# Reshaping a minibinder for a RelE/ParE family toxin

A tyrosine sits partway along a helix of the target, a type II toxin-antitoxin system RelE/ParE family toxin from Roseateles. Around it lie alanines and larger hydrophobic side chains, with charged residues at the edges.

The target sequence: MAAPVYVVEGFRRWMRKQPLRELDLCRAVAEMTRGLVDADLGSGLVKKRIGRSGAGKRSGYRVLVARRNEGPWFFVEGYAKNQQGNVEGAELRAFQRYGLALMTMSSPELLAAVGQGKLKEVNCDEETEVSAGQANPARGAAVA

The starting 64-residue minibinder: MREYTLEELKELLEEYKEKLSPNVLDFVLFLFFQADNQDLSDETYEALKKAVIEIIEELYEEAQ

A model of the two together, with the target as the first chain:
Amino acid sequence: MAAPVYVVEGFRRWMRKQPLRELDLCRAVAEMTRGLVDADLGSGLVKKRIGRSGAGKRSGYRVLVARRNEGPWFFVEGYAKNQQGNVEGAELRAFQRYGLALMTMSSPELLAAVGQGKLKEVNCDEETEVSAGQANPARGAAVA
Amino acid sequence: MREYTLEELKELLEEYKEKLSPNVLDFVLFLFFQADNQDLSDETYEALKKAVIEIIEELYEEAQ
């Protein structure tokens, strides 16, 4: 069963300025579930490179994602190709503390934040995804 | 560790917010919004306060 995926408000604002889609985040989650991360930054925070489907590696993006064990995924920061993607020092520790605090919130508390518009749940696991799996590749591609 | 009220943390934020990246500032503001607009468990409330305190204190130490 897939864990919930959340994006924080600042990440959403950044993402709207990029040609990234929620499907691209879902791909990253699938990859990270298999252990494919670009850096482990400690305290449950990882750095992951992502790209829009069909884009070359030169147009890739970097994201910071927080997760502990089998808990929800939290996308907390993003960097475009032209931005410095090195997070270190006090800013790194701030994002680590941010992720840890989010991981303490219960599911009802996270859902309340979603209802307020202060957190957004990304739907990576839908009914059509199950029925459009390996048997219907074209329809699976349209679910994104 | 000093005990802070939510109002004391908001005042400290005003002093240091220029030194926070926009996304870190948004997180701190997110925490205050949750504390003001839902009944957080004691565990969650204390975890959110601790995160804010540690972020602000670290910035104060770097400014010294």

The binder meets this surface with its second and third helices and the adjoining loops. Each trial makes one or more swaps in the parent, the best binder so far. All structures here are models, so every effect on binding should be read as a prediction.

1. What happens with phenylalanine in place of Asn23, asparagine in place of Phe27 and methionine in place of Phe33? Asn23 hydrogen-bonds to target Glu77, Phe27 meets target Tyr98 and Ala101, and Phe33 meets target Gln116 and Lys118. Computed binding goes down. Asn27 hydrogen-bonds to Tyr98, but that may not repay the lost Glu77 bond and reduced packing.

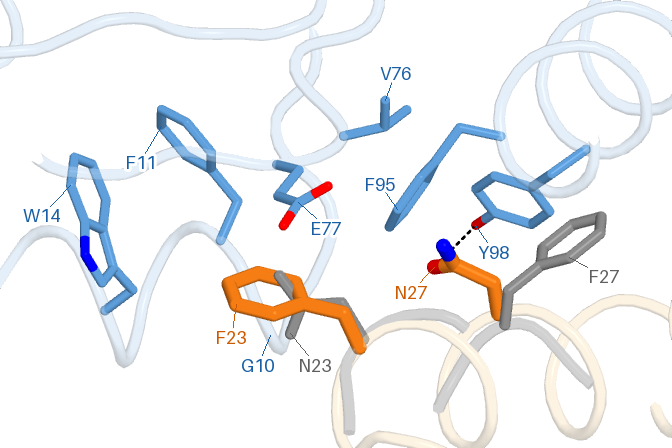
Phenylalanine for Asn23 and asparagine for Phe27 near target Trp14, Glu77 and Tyr98, with old side chains gray, new ones orange and target residues blue. The close-ups each come from a single predicted structure, whose polar contacts are dashed; a bond that most other predictions lack is treated as absent in the text.

2. Can asparagine serve in place of Gln38, a loop residue that hydrogen-bonds to the backbone of target Glu109? Predicted affinity decreases. Asn38 finds no lasting partner and the binder shifts, probably because the shorter side chain cannot span the gap.

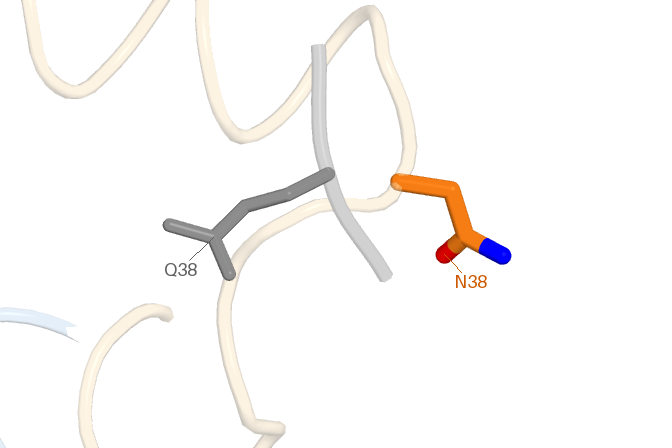
Asparagine for Gln38, with the old binder overlaid on the new pose.

3. What about serine in place of Asp26 and lysine in place of Thr44? Asp26 forms a salt bridge with target Arg13, while Thr44 touches target Met105 and hydrogen-bonds to Glu109. Computed binding goes down sharply. The model offers no reliable pose, so lost charge pairing and crowding by the lysine are only guesses.

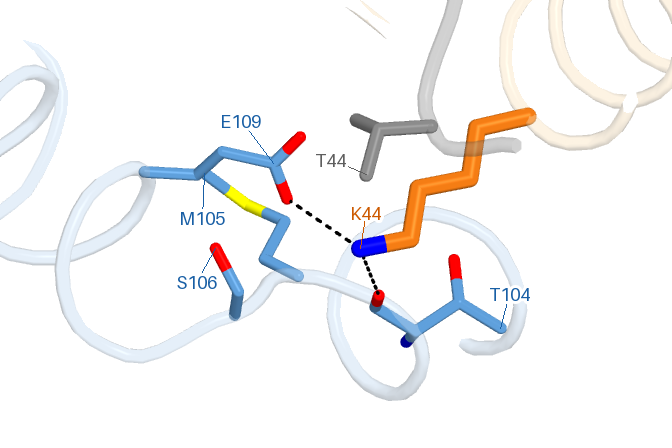
Lysine for Thr44, near target Thr104, Met105 and Glu109.

4. How does aspartate fare in place of Glu58, which rests on target Ala90 and pairs with Arg93? The swap is predicted to stabilize the complex and joins the parent. Asp58 keeps those contacts and adds a salt bridge to target Arg97, suggesting that the shorter acid sits better between the arginines.

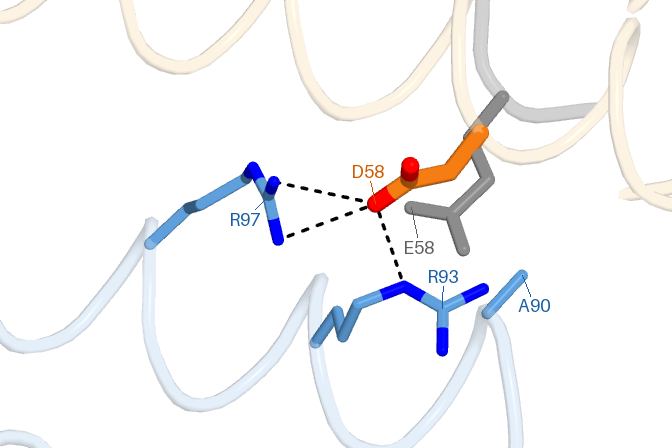
Aspartate for Glu58, near target Ala90, Arg93 and Arg97.

5. What does leucine do in place of Gln34, which touches target Ala113 and hydrogen-bonds to Gln116? Predicted affinity decreases. Leu34 reaches target Met105 but cannot make the hydrogen bond, and binder Phe30 loses Met105 and Ala113. In this parent, leucine and phenylalanine may compete for the same surface.

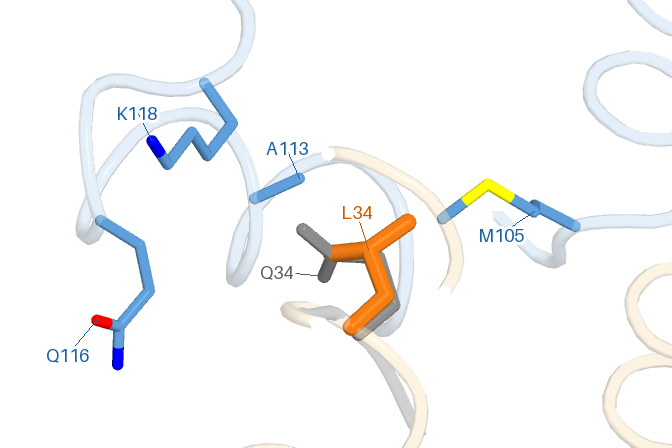
Leucine for Gln34, near target Met105, Ala113 and Gln116.

6. What follows from histidine in place of Phe30 and alanine in place of Ser41? Phe30 nestles among target Tyr98, Leu102, Met105, Ala113, Lys118 and Leu119, and Ser41's backbone bonds to target Glu109. Computed binding goes down steeply. Ala41 keeps the backbone bond, while His30 retains only Lys118, so lost hydrophobic packing is the likelier cause.

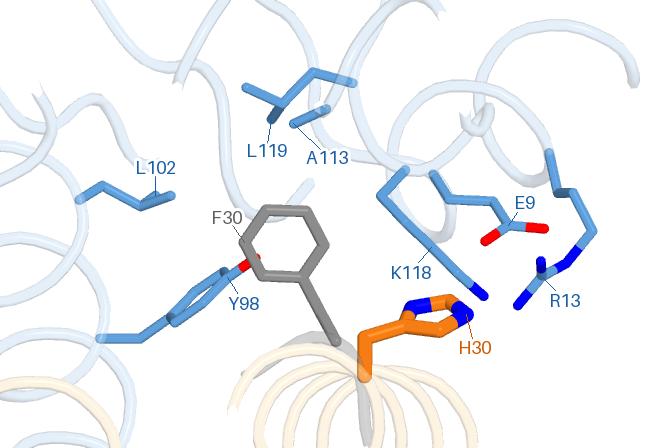
Histidine for Phe30, near target Tyr98, Leu102 and Lys118.

7. And histidine in place of Phe30, at that same patch, with methionine in place of Asn37, which grazes target Gln116? The pair is predicted to destabilize the complex greatly. His30 again holds only target Lys118, Met37 makes glancing contacts, and the binder shifts. Apparently nothing here makes up for the phenylalanine's packing.

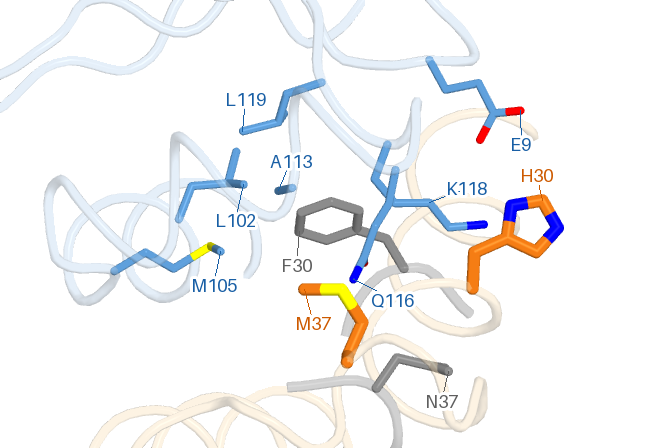
Histidine for Phe30 and methionine for Asn37, near target Met105, Gln116 and Lys118.

8. What comes of serine in place of Asn23, isoleucine in place of Phe27 and methionine in place of Asn37? On the target, Asn23 bonds to Glu77, Phe27 now lies against Val76, Phe95 and Tyr98, and Asn37 brushes Gln116. Predicted affinity increases, and all three swaps carry forward. Ser23 keeps the Glu77 bond, Ile27 fits against target Ala94, Phe95 and Tyr98, and Met37 has no regular partner. A branched side chain may suit this helix face, though no swap is tested alone.

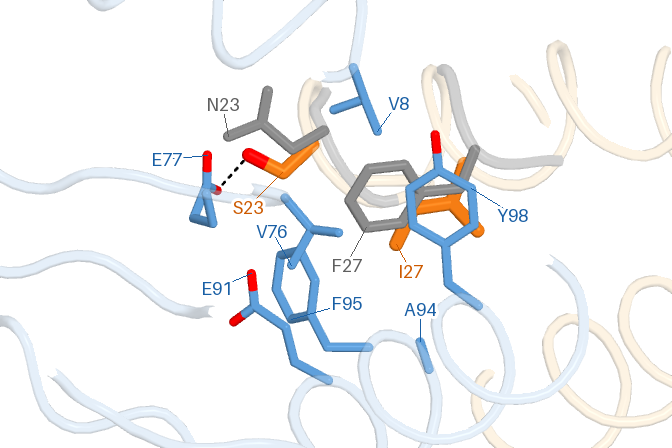
Isoleucine for Phe27 and serine for Asn23, near target Glu77, Ala94, Phe95 and Tyr98.

9. How about isoleucine in place of Leu31, glycine in place of Ala51 and methionine in place of Glu62? Leu31 touches target Tyr98, Ala51 skims target Arg97 and Ala101, and Glu62 bonds to the backbone of target Ala90. Computed binding goes far down. Ile31 leaves Tyr98, and Met62 touches Ala90 without the bond. Glycine may also loosen the binder's third helix.

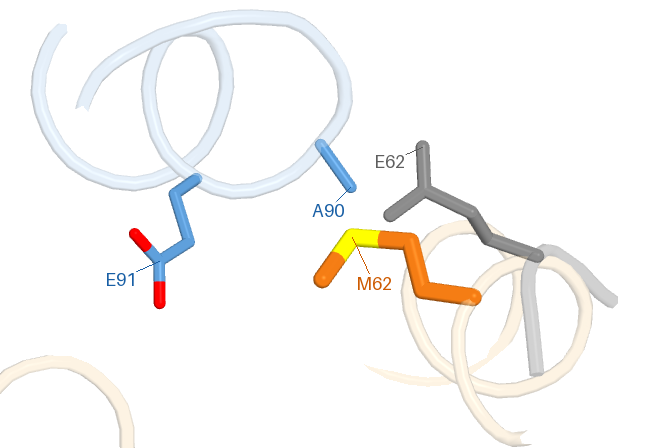
Methionine for Glu62, near target Ala90 and Glu91, with the old binder overlaid on the new pose.

10. What if threonine goes in place of Val24 and phenylalanine in place of Gln38? Val24 lightly meets target Glu91 and Ala94, and Gln38 bonds to the backbone of target Glu109. Predicted affinity decreases sharply. Thr24 only grazes Glu91, while Phe38 lies on target Met105, Glu109 and Ala112. That packing may not offset losing the backbone bond and binder Gln34's bond to target Gln116.

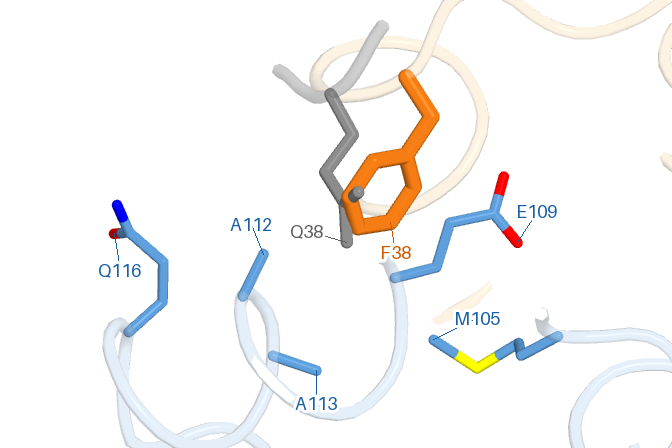
Phenylalanine for Gln38, near target Met105, Glu109 and Ala112.

11. How does this parent take histidine in place of Phe30 and phenylalanine in place of Ala51? Phe30 fills the patch around target Leu102, and Ala51 just reaches target Arg97 and Ala101. Computed binding goes down heavily. Without a trustworthy pose, contacts cannot explain it, although a large ring at position 51 could crowd the target helix.

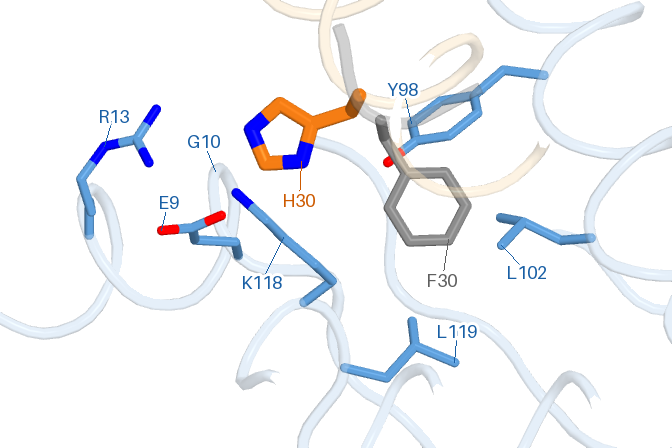
Histidine for Phe30, near target Tyr98, Leu102 and Leu119.

12. What results from leucine in place of Ile27, tyrosine in place of Gln38, methionine in place of Leu48 and leucine in place of Ile55? The old hydrophobic residues line the target helix from Ala94 to Ala101, and Gln38 holds target Glu109. The set is predicted to destabilize the complex strongly. On the target, Leu27 trades Ala94 for Val8, Tyr38 bonds to Gln116 instead of Glu109, Met48 moves to Met105, and Leu55 trades Arg97 for Tyr98. Binder Phe30 loses Tyr98, so the new shapes may fit together less well.

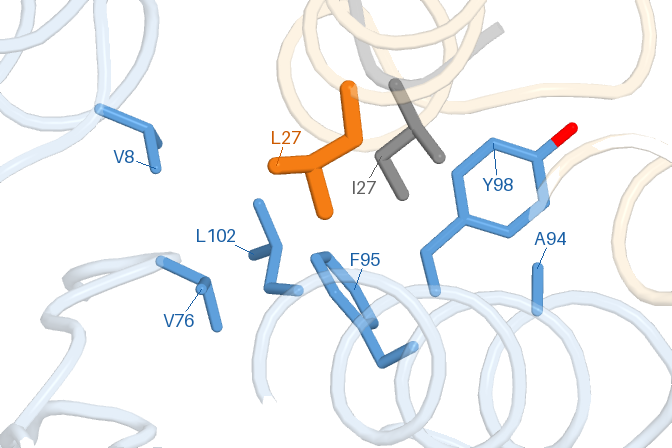
Leucine for Ile27, near target Val8, Phe95 and Tyr98.

13. What about histidine in place of Phe30, still in its broad hydrophobic patch, with isoleucine in place of Leu59, which touches target Ala90? Computed binding goes up, and both swaps enter the parent. His30 hydrogen-bonds to target Tyr98 and rests against it, Lys118 and Leu119. Ile59 stays on Ala90, while binder Gln38 lets go of target Glu109. The Tyr98 bond, unseen in earlier histidine trials, may explain the gain, but Ile59's share cannot be separated.

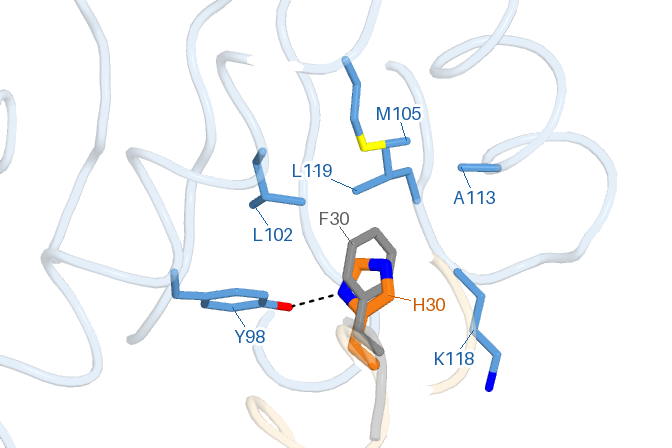
Histidine for Phe30, near target Tyr98, Lys118 and Leu119.

14. What is the effect of valine in place of Leu40, isoleucine in place of Leu48, glutamine in place of Ile55 and glycine in place of Glu62? On the target, Leu40 touches Glu109, Leu48 touches Ala101, Ile55 meets Ala94 and Arg97, and Glu62 holds Ala90 and Arg93. Predicted affinity decreases greatly. Gln55 gains a hydrogen bond to Arg97, but Val40 and Ile48 hardly reach their partners and Gly62 loses contact. These scattered losses probably add up.

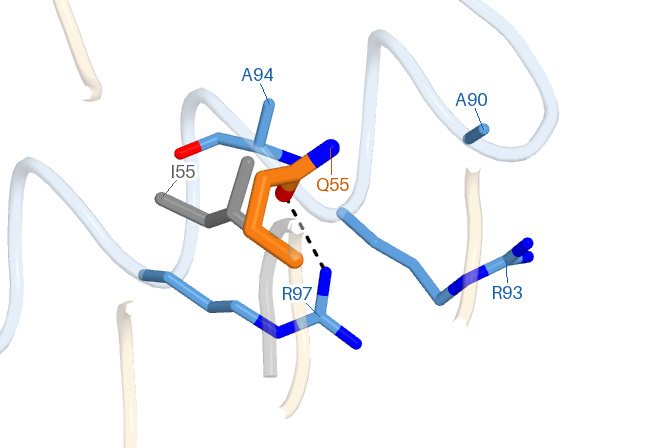
Glutamine for Ile55, near target Ala94 and Arg97.

15. What happens with serine in place of Phe33, leucine in place of Gln34, glutamate in place of Asp36 and arginine in place of Tyr45? Phe33 leans on target Gln116 and Lys118, Gln34 touches target Met105, and the others have no regular target partner. Predicted affinity increases, and all four are kept. Ser33 hydrogen-bonds to Lys118 through both backbone and side chain, Leu34 meets Met105 and Lys118, and binder His30 gains a bond to the Lys118 backbone. Glu36 and Arg45 stay off the interface, so this network is the likely reason. Leucine may fit now because Phe30 and Gln34's bond to Gln116 are already gone.

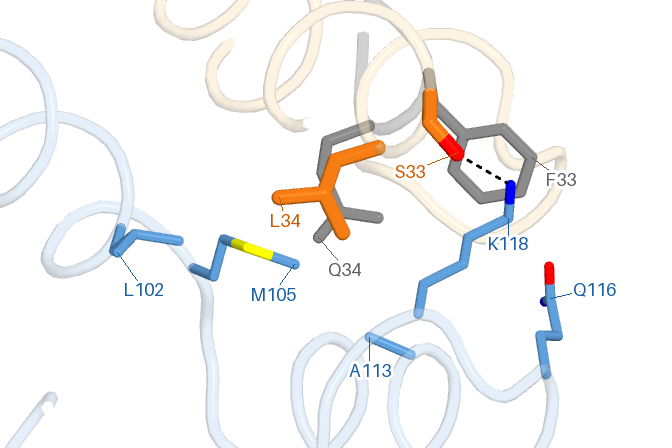
Leucine for Gln34 and serine for Phe33, near target Met105, Gln116 and Lys118.

16. How does alanine fare in place of Ile53, which makes no lasting contact with the target? Computed binding holds about level, and the parent stays. Ala53 has no partner there either, which probably explains the result.

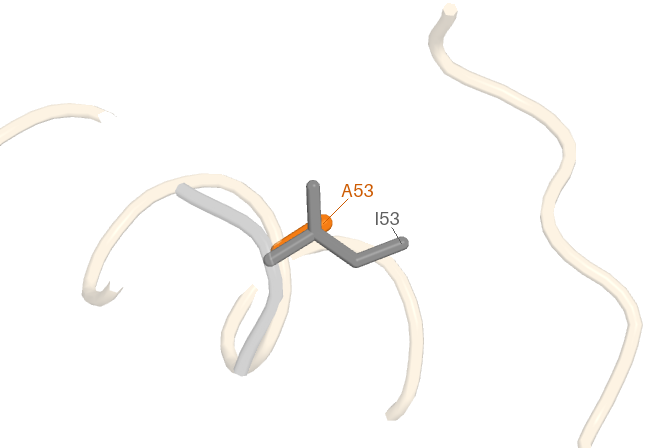
Alanine for Ile53, with no target residue close enough to draw.

17. What about valine in place of Ile27 and arginine in place of Glu54? Ile27 covers target Ala94, Phe95 and Tyr98, and Glu54 forms a salt bridge with target Arg97. Predicted affinity is essentially unchanged, and neither swap is kept. Val27 loses Ala94, Arg54 puts a like charge beside Arg97, and binder Glu62 loses its bridge to target Arg93. The contacts do not explain why this costs so little.

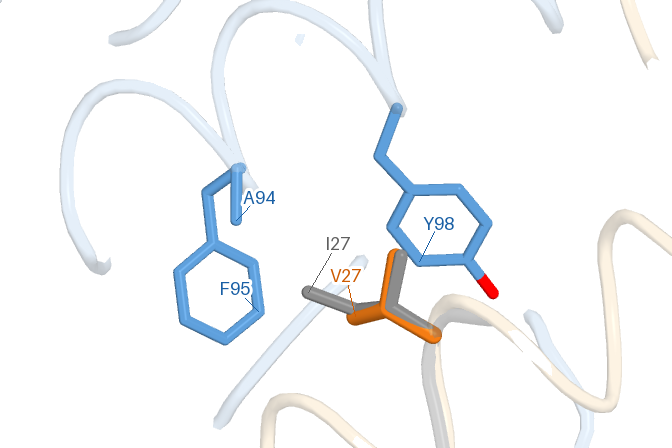
Valine for Ile27, near target Ala94, Phe95 and Tyr98.

18. What does alanine do in place of Ser41, whose backbone and side chain both bond to target Glu109? Computed binding stays about the same, so the parent keeps serine. Ala41 preserves the backbone bond, suggesting that the hydroxyl adds little.

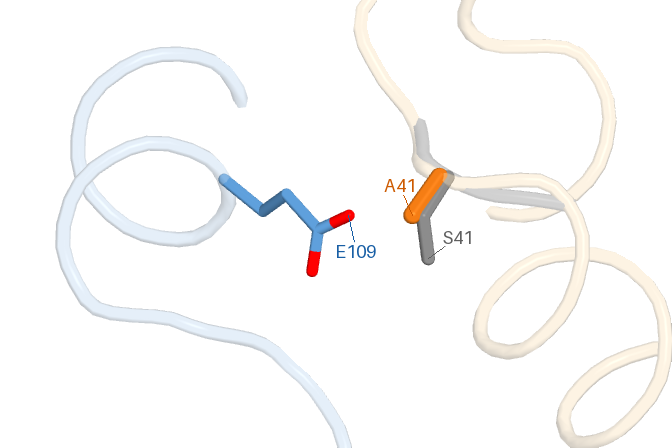
Alanine for Ser41, near target Glu109.

19. What if threonine goes in place of both Ser41 and Asp58? Ser41 bonds to target Glu109, and Asp58 bridges target Arg93 and Arg97. The pair is predicted to destabilize the complex. Thr41 keeps the Glu109 bonds while Thr58 merely brushes the arginines, pointing to the lost negative charge as the likely cause.

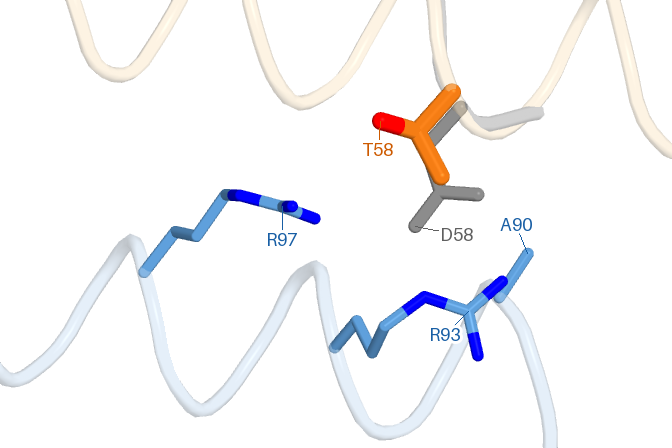
Threonine for Asp58, near target Ala90, Arg93 and Arg97.

The best design overall comes from trial 15 and also carries the swaps from trials 4, 8 and 13. Its predicted binding is far better than the starting binder's.

Its sequence: MREYTLEELKELLEEYKEKLSPSVLDIVLHLFSLAEMQDLSDETREALKKAVIEIIEDIYEEAQ

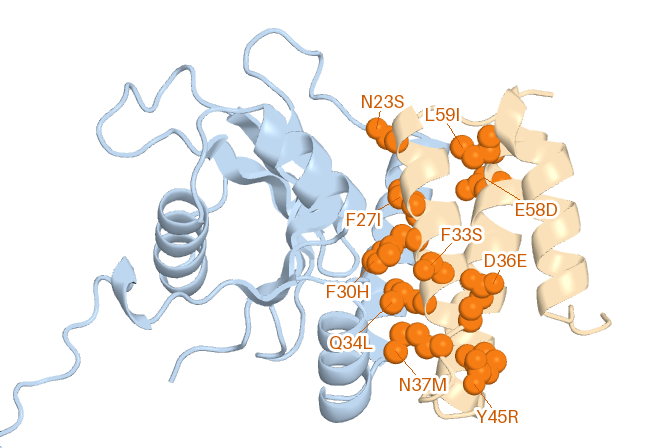
The final complex, with the target pale blue, the binder pale orange and side chains that differ from the start as orange spheres.

So what does this target want from a binder? At the center, the predictions favor aliphatic side chains at binder positions 27, 31, 48 and 55, lining the target helix from Ala94 through Tyr98 to Ala101. Position 30 does best with a well-engaged ring: phenylalanine packed broadly or, in the best design, histidine hydrogen-bonded to target Tyr98. Alongside that histidine, the models favor serine at 33 and leucine at 34, gathered around target Lys118.

At the edges, they favor polar partners: binder Ser23 for target Glu77, Asp26 for target Arg13, and Thr44 with the backbone of position 41 for target Glu109. The clearest single preference is aspartate at 58, between target Arg93 and Arg97, with binder Glu62 also reaching Arg93.

The predictions argue against removing that charge at 58 or shortening Gln38 while it bonds to the target. Less certainly, since these swaps come in groups, they also disfavor aromatic rings at binder positions 38 and 51, lysine at 44 and glycine in the third helix.